The surface this binder covers, on a zeta toxin domain-containing protein from Methanosarcinaceae, is made up of one face of a helix, the loops nearby and a few strand residues. It mixes small nonpolar side chains and aromatic rings with several glutamates. The binder is a 69-residue minibinder that meets it mainly with its first helix, assisted by a loop and a second helix.

Target sequence: MSRFFKEIFVFAGPNGSGKSTVIKAFLESGACPDEYICPDNLVPVDKKEDPAAYMEAMILAEEQRMENLNCGKSFTFETVLSTESKIDFLKKAKEKGFRITAIYITTCNPRINYERVTIRKKQGGHGVPKDKVYSRYDKSMKLMADVIDLADEAEVYDNSFSYPIQVFEKNEYAEVILLNREQRNRWVDEFITKPLMKKMVLIHEDLTCAETEAARNRD

Starting binder: MIDKIEELFRKLVKPGNQLYIDVELIIDGIENNGLEPKRALELIIKSYEKQQSKVEATKKELEELAKEA

Structure prediction before any mutation:
């Protein structure tokens, strides 16, 4: 039982964005509910590339999420977030009184995602077709602002390089803040800033992070 | 009063959780993504300073709440 409130942490973003590394860090720190629902953990090891086995795992994961929602039980889950169905699920969760935290991880270019998926394929797995990597990247990125708007808190990470860099925060006061200006790319403007402005969201800039980085660069 | 204490409890705990997350991600960057160790140390210090300032701000809120009690 949550001591404070029932909550959901959703980790979202395209295939090959590095979500699993960020999820592991959150789970190990205790920053999110330890009830972690992931379809990949429900697929038998010898059937990881079988579409039917993955479909069954996704159905089972959905059933587990719905059970927790109906029982008021906090949980953590992962999604590519390439369809509206996950937005609809989170809307239902809010109607049931869940607090939602969204952690979105992406890259600045779907070619990065495809290259990372391809590296995993060469290391002993079947890959994701290039057109699906690109289409899911596009669909997921276009839904990011909707999940940010729906969530009570949110964080967005750019994992294009050697370290995931946080570029966005919606804090516990629902203040929307852009972060790490010198490390931000044009995709932040396209998929976060402009869509949120169309939703009439007031956006702030974290001058403390920018000032600290500027001072270090001058020295 | 209890609602306020619960809010401040989360604000007190959250910075420690975030520091842990940041360090884990930075270590992964060294091991797997070519992050230079000197840059990694700078990132750790930056994270520590940011989280410590949040803890200090929450401590001041607790002190103010204690005066009201």
């Amino acid at each position: 039982m949550s001591r404070f409130f029932k909550e959901i942490f959703v980790f979202a973003g395209p295939n090959g964005s590095g979500k699993s590394t960020v999820i592991k860090a959150f789970l190990e720190s205790g920053a999110c509910p330890d009830e972690y629902i992931c379809p990949d953990n429900l697929v038998p090891v010898d059937k990881k590339e079988d579409p039917a086995a993955y479909m069954e795992a996704m159905i089972l994961a959905e059933e587990q999420r719905m059970e927790n929602l109906n029982c008021g039980k906090s949980f953590t889950f992962e999604t590519v977030l390439s369809t509206e169905s996950k937005i609809d699920f989170l809307k239902k969760a809010k109607e049931k009184g869940f607090r939602i935290t969204a952690i979105y991880i992406t890259t600045c270019n779907p070619r990065i995602n495809y290259e990372r998926v391809t590296i995993r394929k060469k290391q002993g797995g079947h890959g994701v077709p290039k057109d699906k990597v690109y289409s899911r990247y596009d669909k997921s990125m276009k839904l990011m602002a909707d999940v940010i708007d729906l969530a009570d808190e949110a964080e967005v990470y750019d994992n294009s390089f050697s370290y995931p860099i946080q570029v966005f925060e919606k804090n516990e006061y629902a203040e929307v803040i852009l972060l790490n200006r010198e490390q931000r790319n044009r995709w932040v403007d396209e998929f976060i800033t402009k869509p949120l402005m169309k939703k009439m969201v007031l956006i702030h800039e974290d001058l403390t992070c920018a000032e600290t980085e500027a001072a270090r660069n001058r020295d | 009063m209890i609602d306020k204490i619960e809010e401040l409890f989360r604000k007190l705990v959250k910075p420690g959780n975030q520091l842990y997350i940041d360090v884990e991600l930075i270590i992964d960057g060294i091991e797997n993504n070519g992050l230079e160790p000197k840059r990694a140390l700078e990132l750790i210090i930056k994270s520590y300073e940011k989280q410590q300032s949040k803890v200090e701000a929450t401590k001041k809120e607790l002190e103010e709440l204690a005066k009201e009690a």

All structures here are computer models, and every effect on binding is predicted from them rather than measured. Each mutant is built on, and compared with, the best design so far, called the template. Edits always refer to the binder.

## Mutant 1: Y20H and L25F

In the binder's first helix, Y20 lies against target E28 and S29, while L25 touches target T21, V22 and P164. What do Y20H and L25F do together?

Prediction: The pair greatly stabilizes the modelled complex and becomes the template. H20 keeps only S29, whereas F25 contacts target V22, A25, Y157 and P164. The larger ring may fill this nonpolar patch better, though neither edit is tested alone.

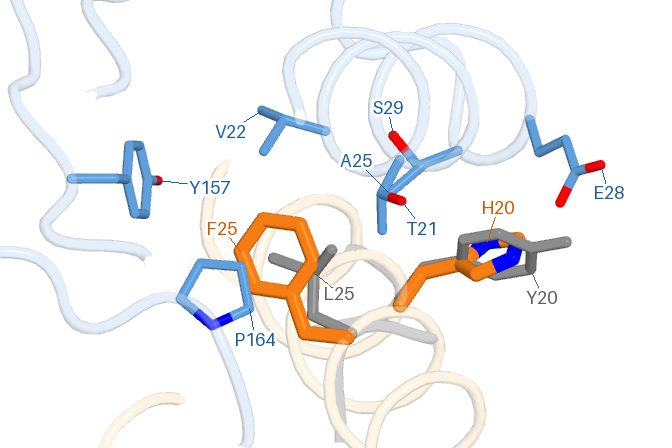
Y20H and L25F near target V22, S29, Y157 and P164, with old side chains in gray, new ones in orange and target residues in blue. Each close-up shows one of several predicted models, with close polar atoms joined by dashes; a bond that most other predictions lack is treated as absent in the text.

## Mutant 2: E24F

Binder E24 rests on target A25, close to the like charge of target E28. How does E24F fare?

Prediction: Predicted binding is improved, and F24 is carried forward. The ring lies across target K24, A25 and E28. It probably both relieves repulsion and covers the nonpolar stems of the two long side chains.

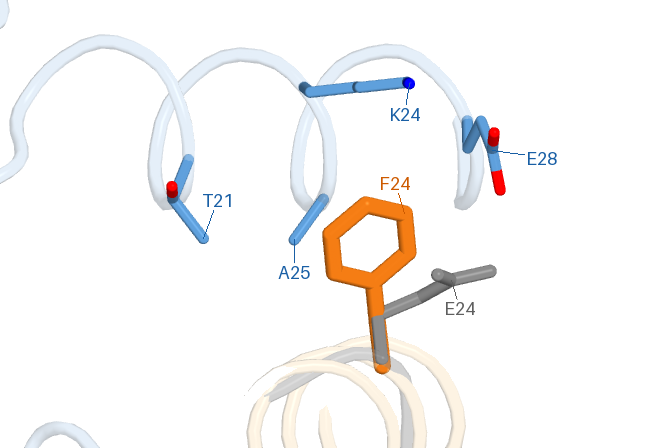
E24F beside target K24, A25 and E28.

## Mutant 3: N17Q

N17, in the first helix, touches target A31. Does the extra methylene of N17Q matter?

Prediction: The edit is predicted to be beneficial and joins the template. Q17 keeps A31, adds target S29 and hydrogen-bonds to the backbone of target G30. The longer reach seems to outweigh the loss of a salt bridge between binder K14 and target E172.

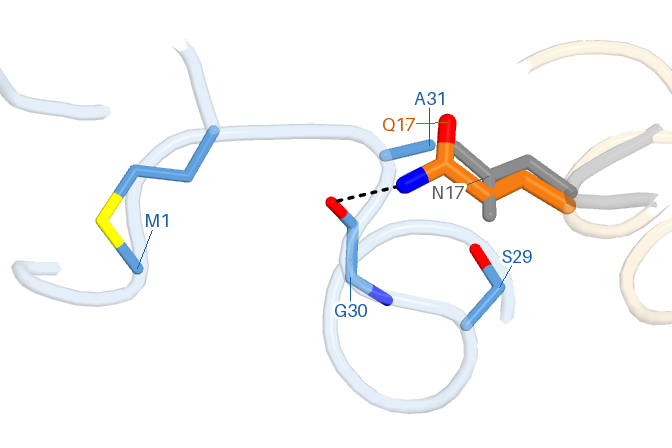
N17Q with target S29, G30 and A31.

## Mutant 4: L35T

In the binder's loop, L35 sits against target S162 and Y163. What follows from the smaller, polar side chain of L35T?

Prediction: This is predicted to destabilize the complex severely, so L35 stays. T35 hydrogen-bonds to S162 but loses Y163, suggesting that the bond is a poor substitute for nonpolar contact with the ring.

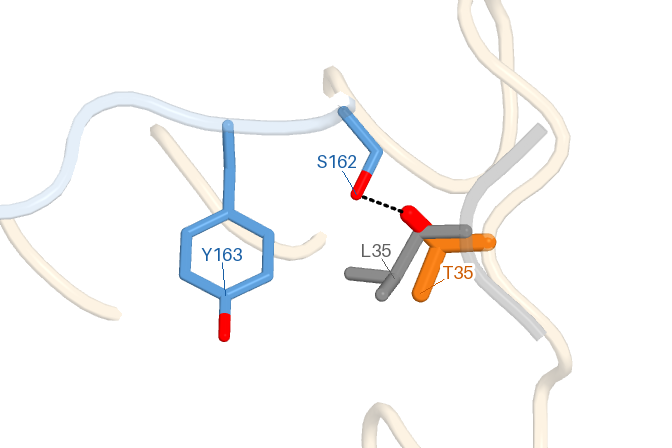
L35T next to target S162 and Y163.

## Mutant 5: L43M

From the second helix, binder L43 also touches target Y163. How does another nonpolar residue compare, in L43M?

Prediction: Predicted binding is reduced, and the template keeps leucine. M43 still meets Y163, but binder L35 loses target S162. Perhaps the branched leucine holds this corner in shape better than a flexible methionine.

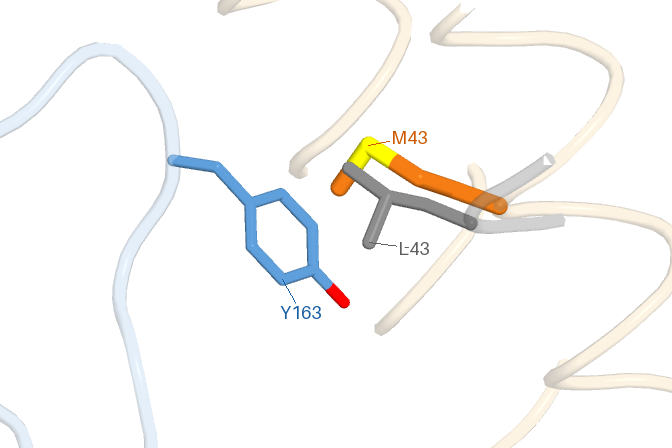
L43M against target Y163.

## Mutant 6: I21T

Binder I21 nestles among target A25, F26 and S29, midway along the first helix's contact face. What is the effect of I21T?

Prediction: The edit is predicted to be very harmful and is dropped. Threonine retains A25 and F26 but loses S29. It likely underfills the site and places a hydroxyl in nonpolar surroundings. The salt bridge from binder K14 to target E172 returns without rescuing it.

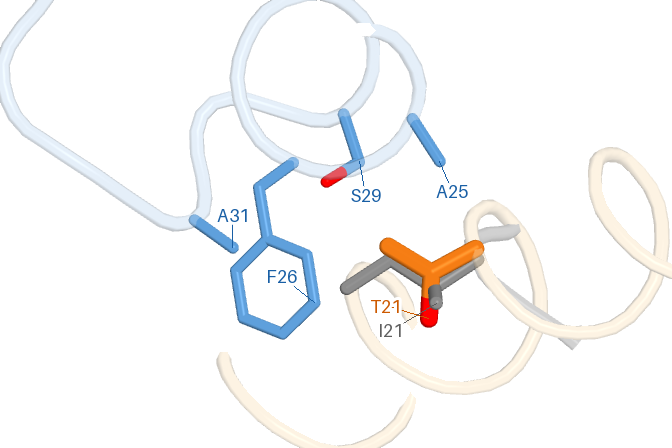
I21T among target A25, F26 and S29.

## Mutant 7: K14Y

Binder K14, in the first helix, forms a salt bridge with target E153. What happens with K14Y?

Prediction: Tyrosine is predicted to be deleterious, so lysine remains. Y14 hydrogen-bonds to target E155, but the salt bridge is gone. A positive charge presumably suits this cluster of glutamates better.

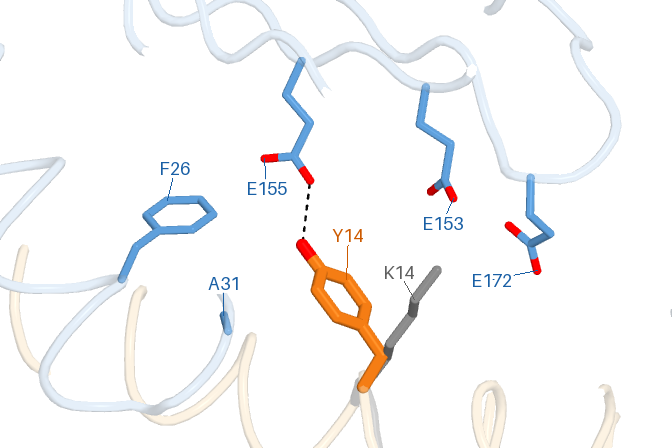
K14Y near target E153, E155 and E172.

## Mutant 8: Q17D

Binder Q17 touches target S29 and A31 and bonds to the G30 backbone. Where does Q17D leave the complex?

Prediction: It is predicted to destabilize the complex, and Q17 is retained. D17 touches only A31. Like the original asparagine, it appears too short to reach further, and it also lacks an amide to donate a hydrogen bond.

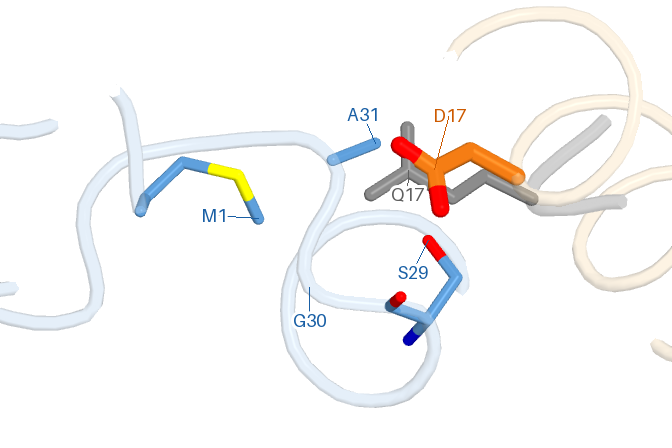
Q17D with target S29, G30 and A31.

## Mutant 9: R10Q and K11R

Early in the first helix, binder R10 leans on target F5 and K11 hydrogen-bonds to target Y173. What comes of R10Q with K11R?

Prediction: Predicted binding is essentially unchanged, and the template stands. Q10 has no lasting contact, and R11 only grazes target E172 and Y173. The original contacts may contribute little at this edge.

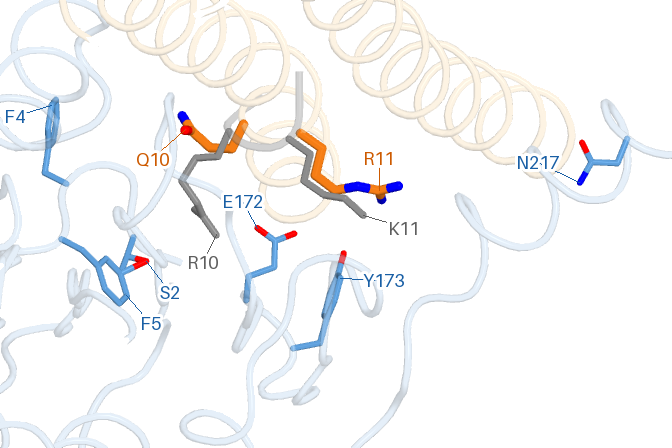
R10Q and K11R near target F5, E172 and Y173.

## Mutant 10: Q17S

Binder Q17 still spans target S29, G30 and A31. How does the small hydroxyl side chain of Q17S compare?

Prediction: Predicted binding is sharply reduced, so glutamine stays. The model cannot place this mutant on the target reliably, leaving no contacts to interpret. A need for length would fit all the residues tried here.

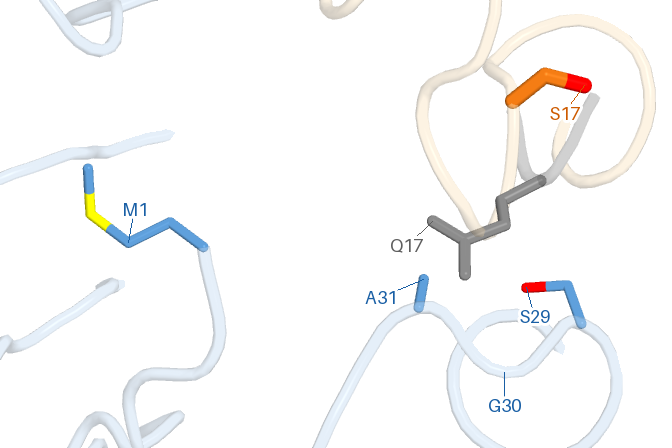
Q17S in the region of target S29, G30 and A31.

## Mutant 11: L35V and K54R

Binder L35 touches target S162 and Y163, while K54, in the second helix, has no consistent contact. What do L35V and K54R bring?

Prediction: The combination is predicted to be harmful and is set aside. V35 keeps S162 but misses Y163, and R54 stays clear of the target. The echo of threonine suggests that position 35 needs leucine's reach, although K54R could contribute.

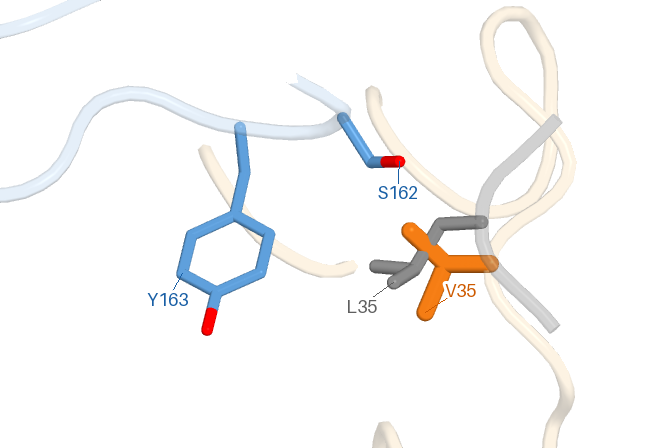
L35V next to target S162 and Y163.

## Mutant 12: E7R

Near the start of the first helix, binder E7 hydrogen-bonds to target Y173. What does reversing its charge with E7R do?

Prediction: The edit is predicted to be neutral and is not adopted. R7 makes no steady contact, so this peripheral bond seems dispensable.

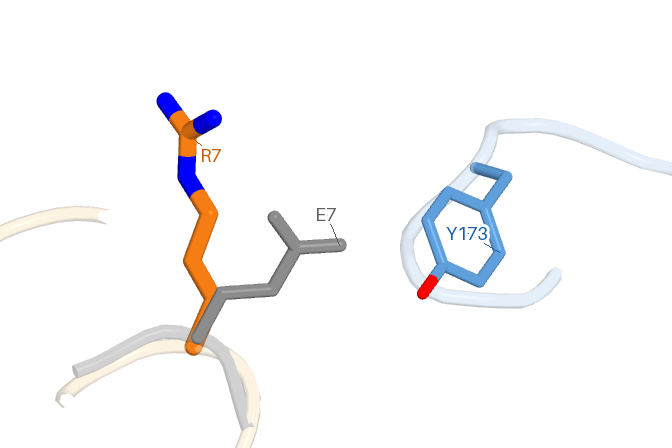
E7R near target Y173.

## Mutant 13: F25H, K50R and E61D

Binder F25 contacts target V22, A25, Y157 and P164, while K50 and E61, in the second helix, have no regular partners. How do F25H, K50R and E61D fare?

Prediction: Together they are predicted to be strongly deleterious, and none is kept. H25 loses Y157, and D61 makes no steady contact. R50 gains a hydrogen bond to target N180 and a salt bridge with target D206. A polar ring in the nonpolar patch is the likeliest cause, but the edits are not separated.

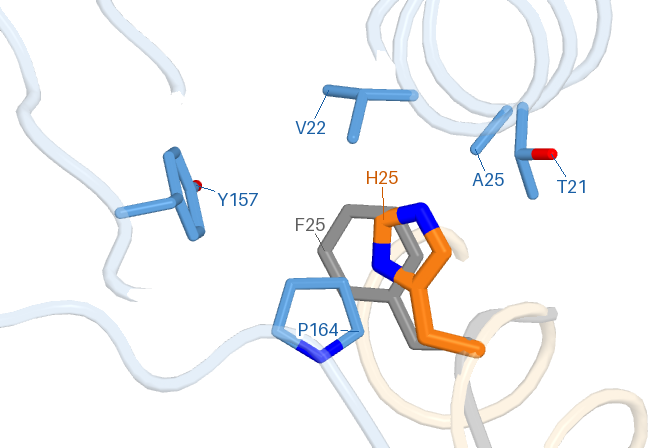
F25H among target V22, A25, Y157 and P164.

## Mutant 14: G29N and S53E

Binder G29, in the first helix, just brushes target S162, and S53, in the second, has no steady contact. What is the result of G29N with S53E?

Prediction: The modelled complex is greatly destabilized, and both edits are discarded. No trustworthy arrangement emerges, so contacts cannot explain the result. There may be no room for a side chain at position 29, though S53E cannot be excluded.

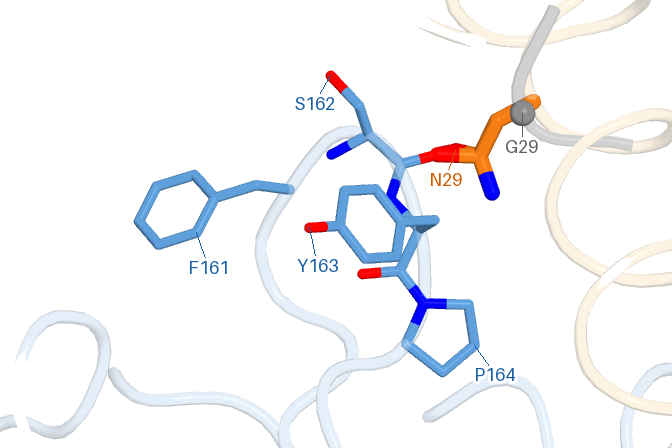
G29N near target F161, S162, Y163 and P164.

## Mutant 15: K50V

Binder K50 has no persistent partner on the target. Does K50V make a difference?

Prediction: Valine is predicted to be harmless but brings no clear gain, so K50 remains. V50 also lacks steady contact, which probably explains the indifference.

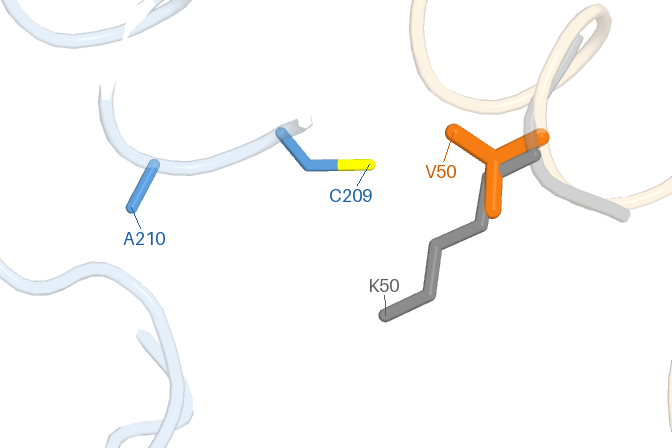
K50V near target C209 and A210.

## Mutant 16: H20Y, N33R and T58V

Binder H20 touches target E28 and S29, N33 in the loop touches target S162, and T58 in the second helix has no steady contact. What do H20Y, N33R and T58V do?

Prediction: The trio is predicted to be helpful and becomes the template. The restored Y20 keeps both contacts and hydrogen-bonds to E28, while V58 stays off the target. R33 keeps S162 and hydrogen-bonds to target N159 and the backbones of N159 and F161, despite the like charge of target R116 nearby. The new bonds plausibly explain the gain, but no single edit can be credited.

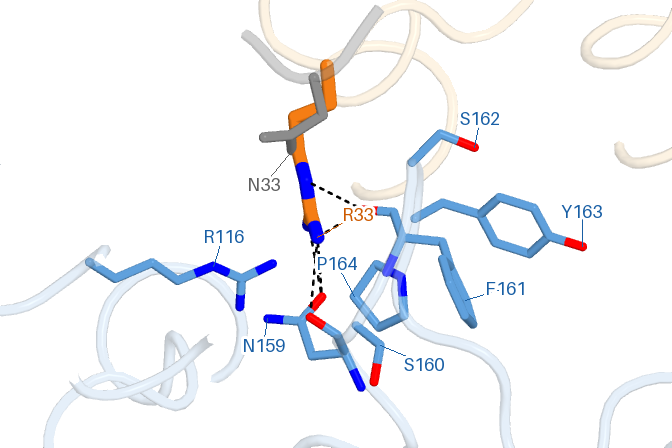
N33R with target R116, N159, F161 and S162.

## The overall best design

Mutant 16 is the best design, with predicted binding greatly improved over the start and a confidently modelled interface. It carries N17Q, E24F, L25F, N33R and T58V.

Final binder: MIDKIEELFRKLVKPGQQLYIDVFFIIDGIENRGLEPKRALELIIKSYEKQQSKVEAVKKELEELAKEA

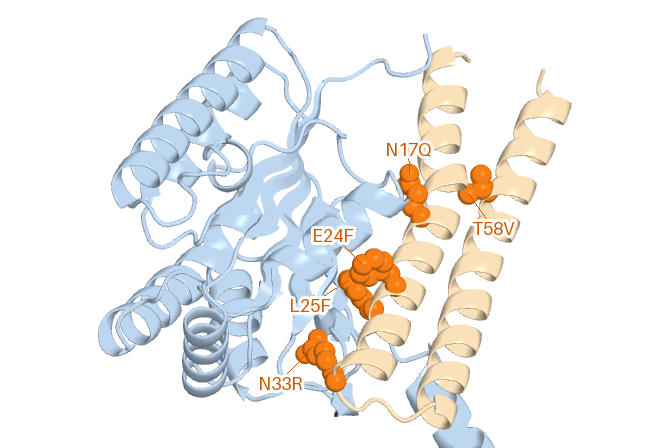
The whole final complex, with the target in pale blue, the binder in pale orange and side chains that differ from the start as orange spheres.

## What this target wants

The predictions favor a nonpolar face on the binder's first helix: isoleucine at 21 against target A25 and F26, phenylalanine at 24 across target K24 and E28, and, on evidence from combined edits, phenylalanine at 25 reaching target Y157. They also favor leucines at binder positions 35 and 43 around target Y163.

Around this core, the preferred polar residues are long: glutamine at 17 for the target G30 backbone and lysine at 14 for target E153. Arginine at 33 and tyrosine at 20 add hydrogen bonds, though they are supported only as part of a group. Binder positions 7, 10, 11 and 50 appear tolerant of the changes tried.

The predictions argue against smaller or more polar residues at 21 and 35, short ones at 17, an acid at 24 and losing the charge at 14. Less certainly, they discourage histidine at 25 and replacing glycine at 29. On this surface, a new hydrogen bond does not appear to repay the loss of close nonpolar contact.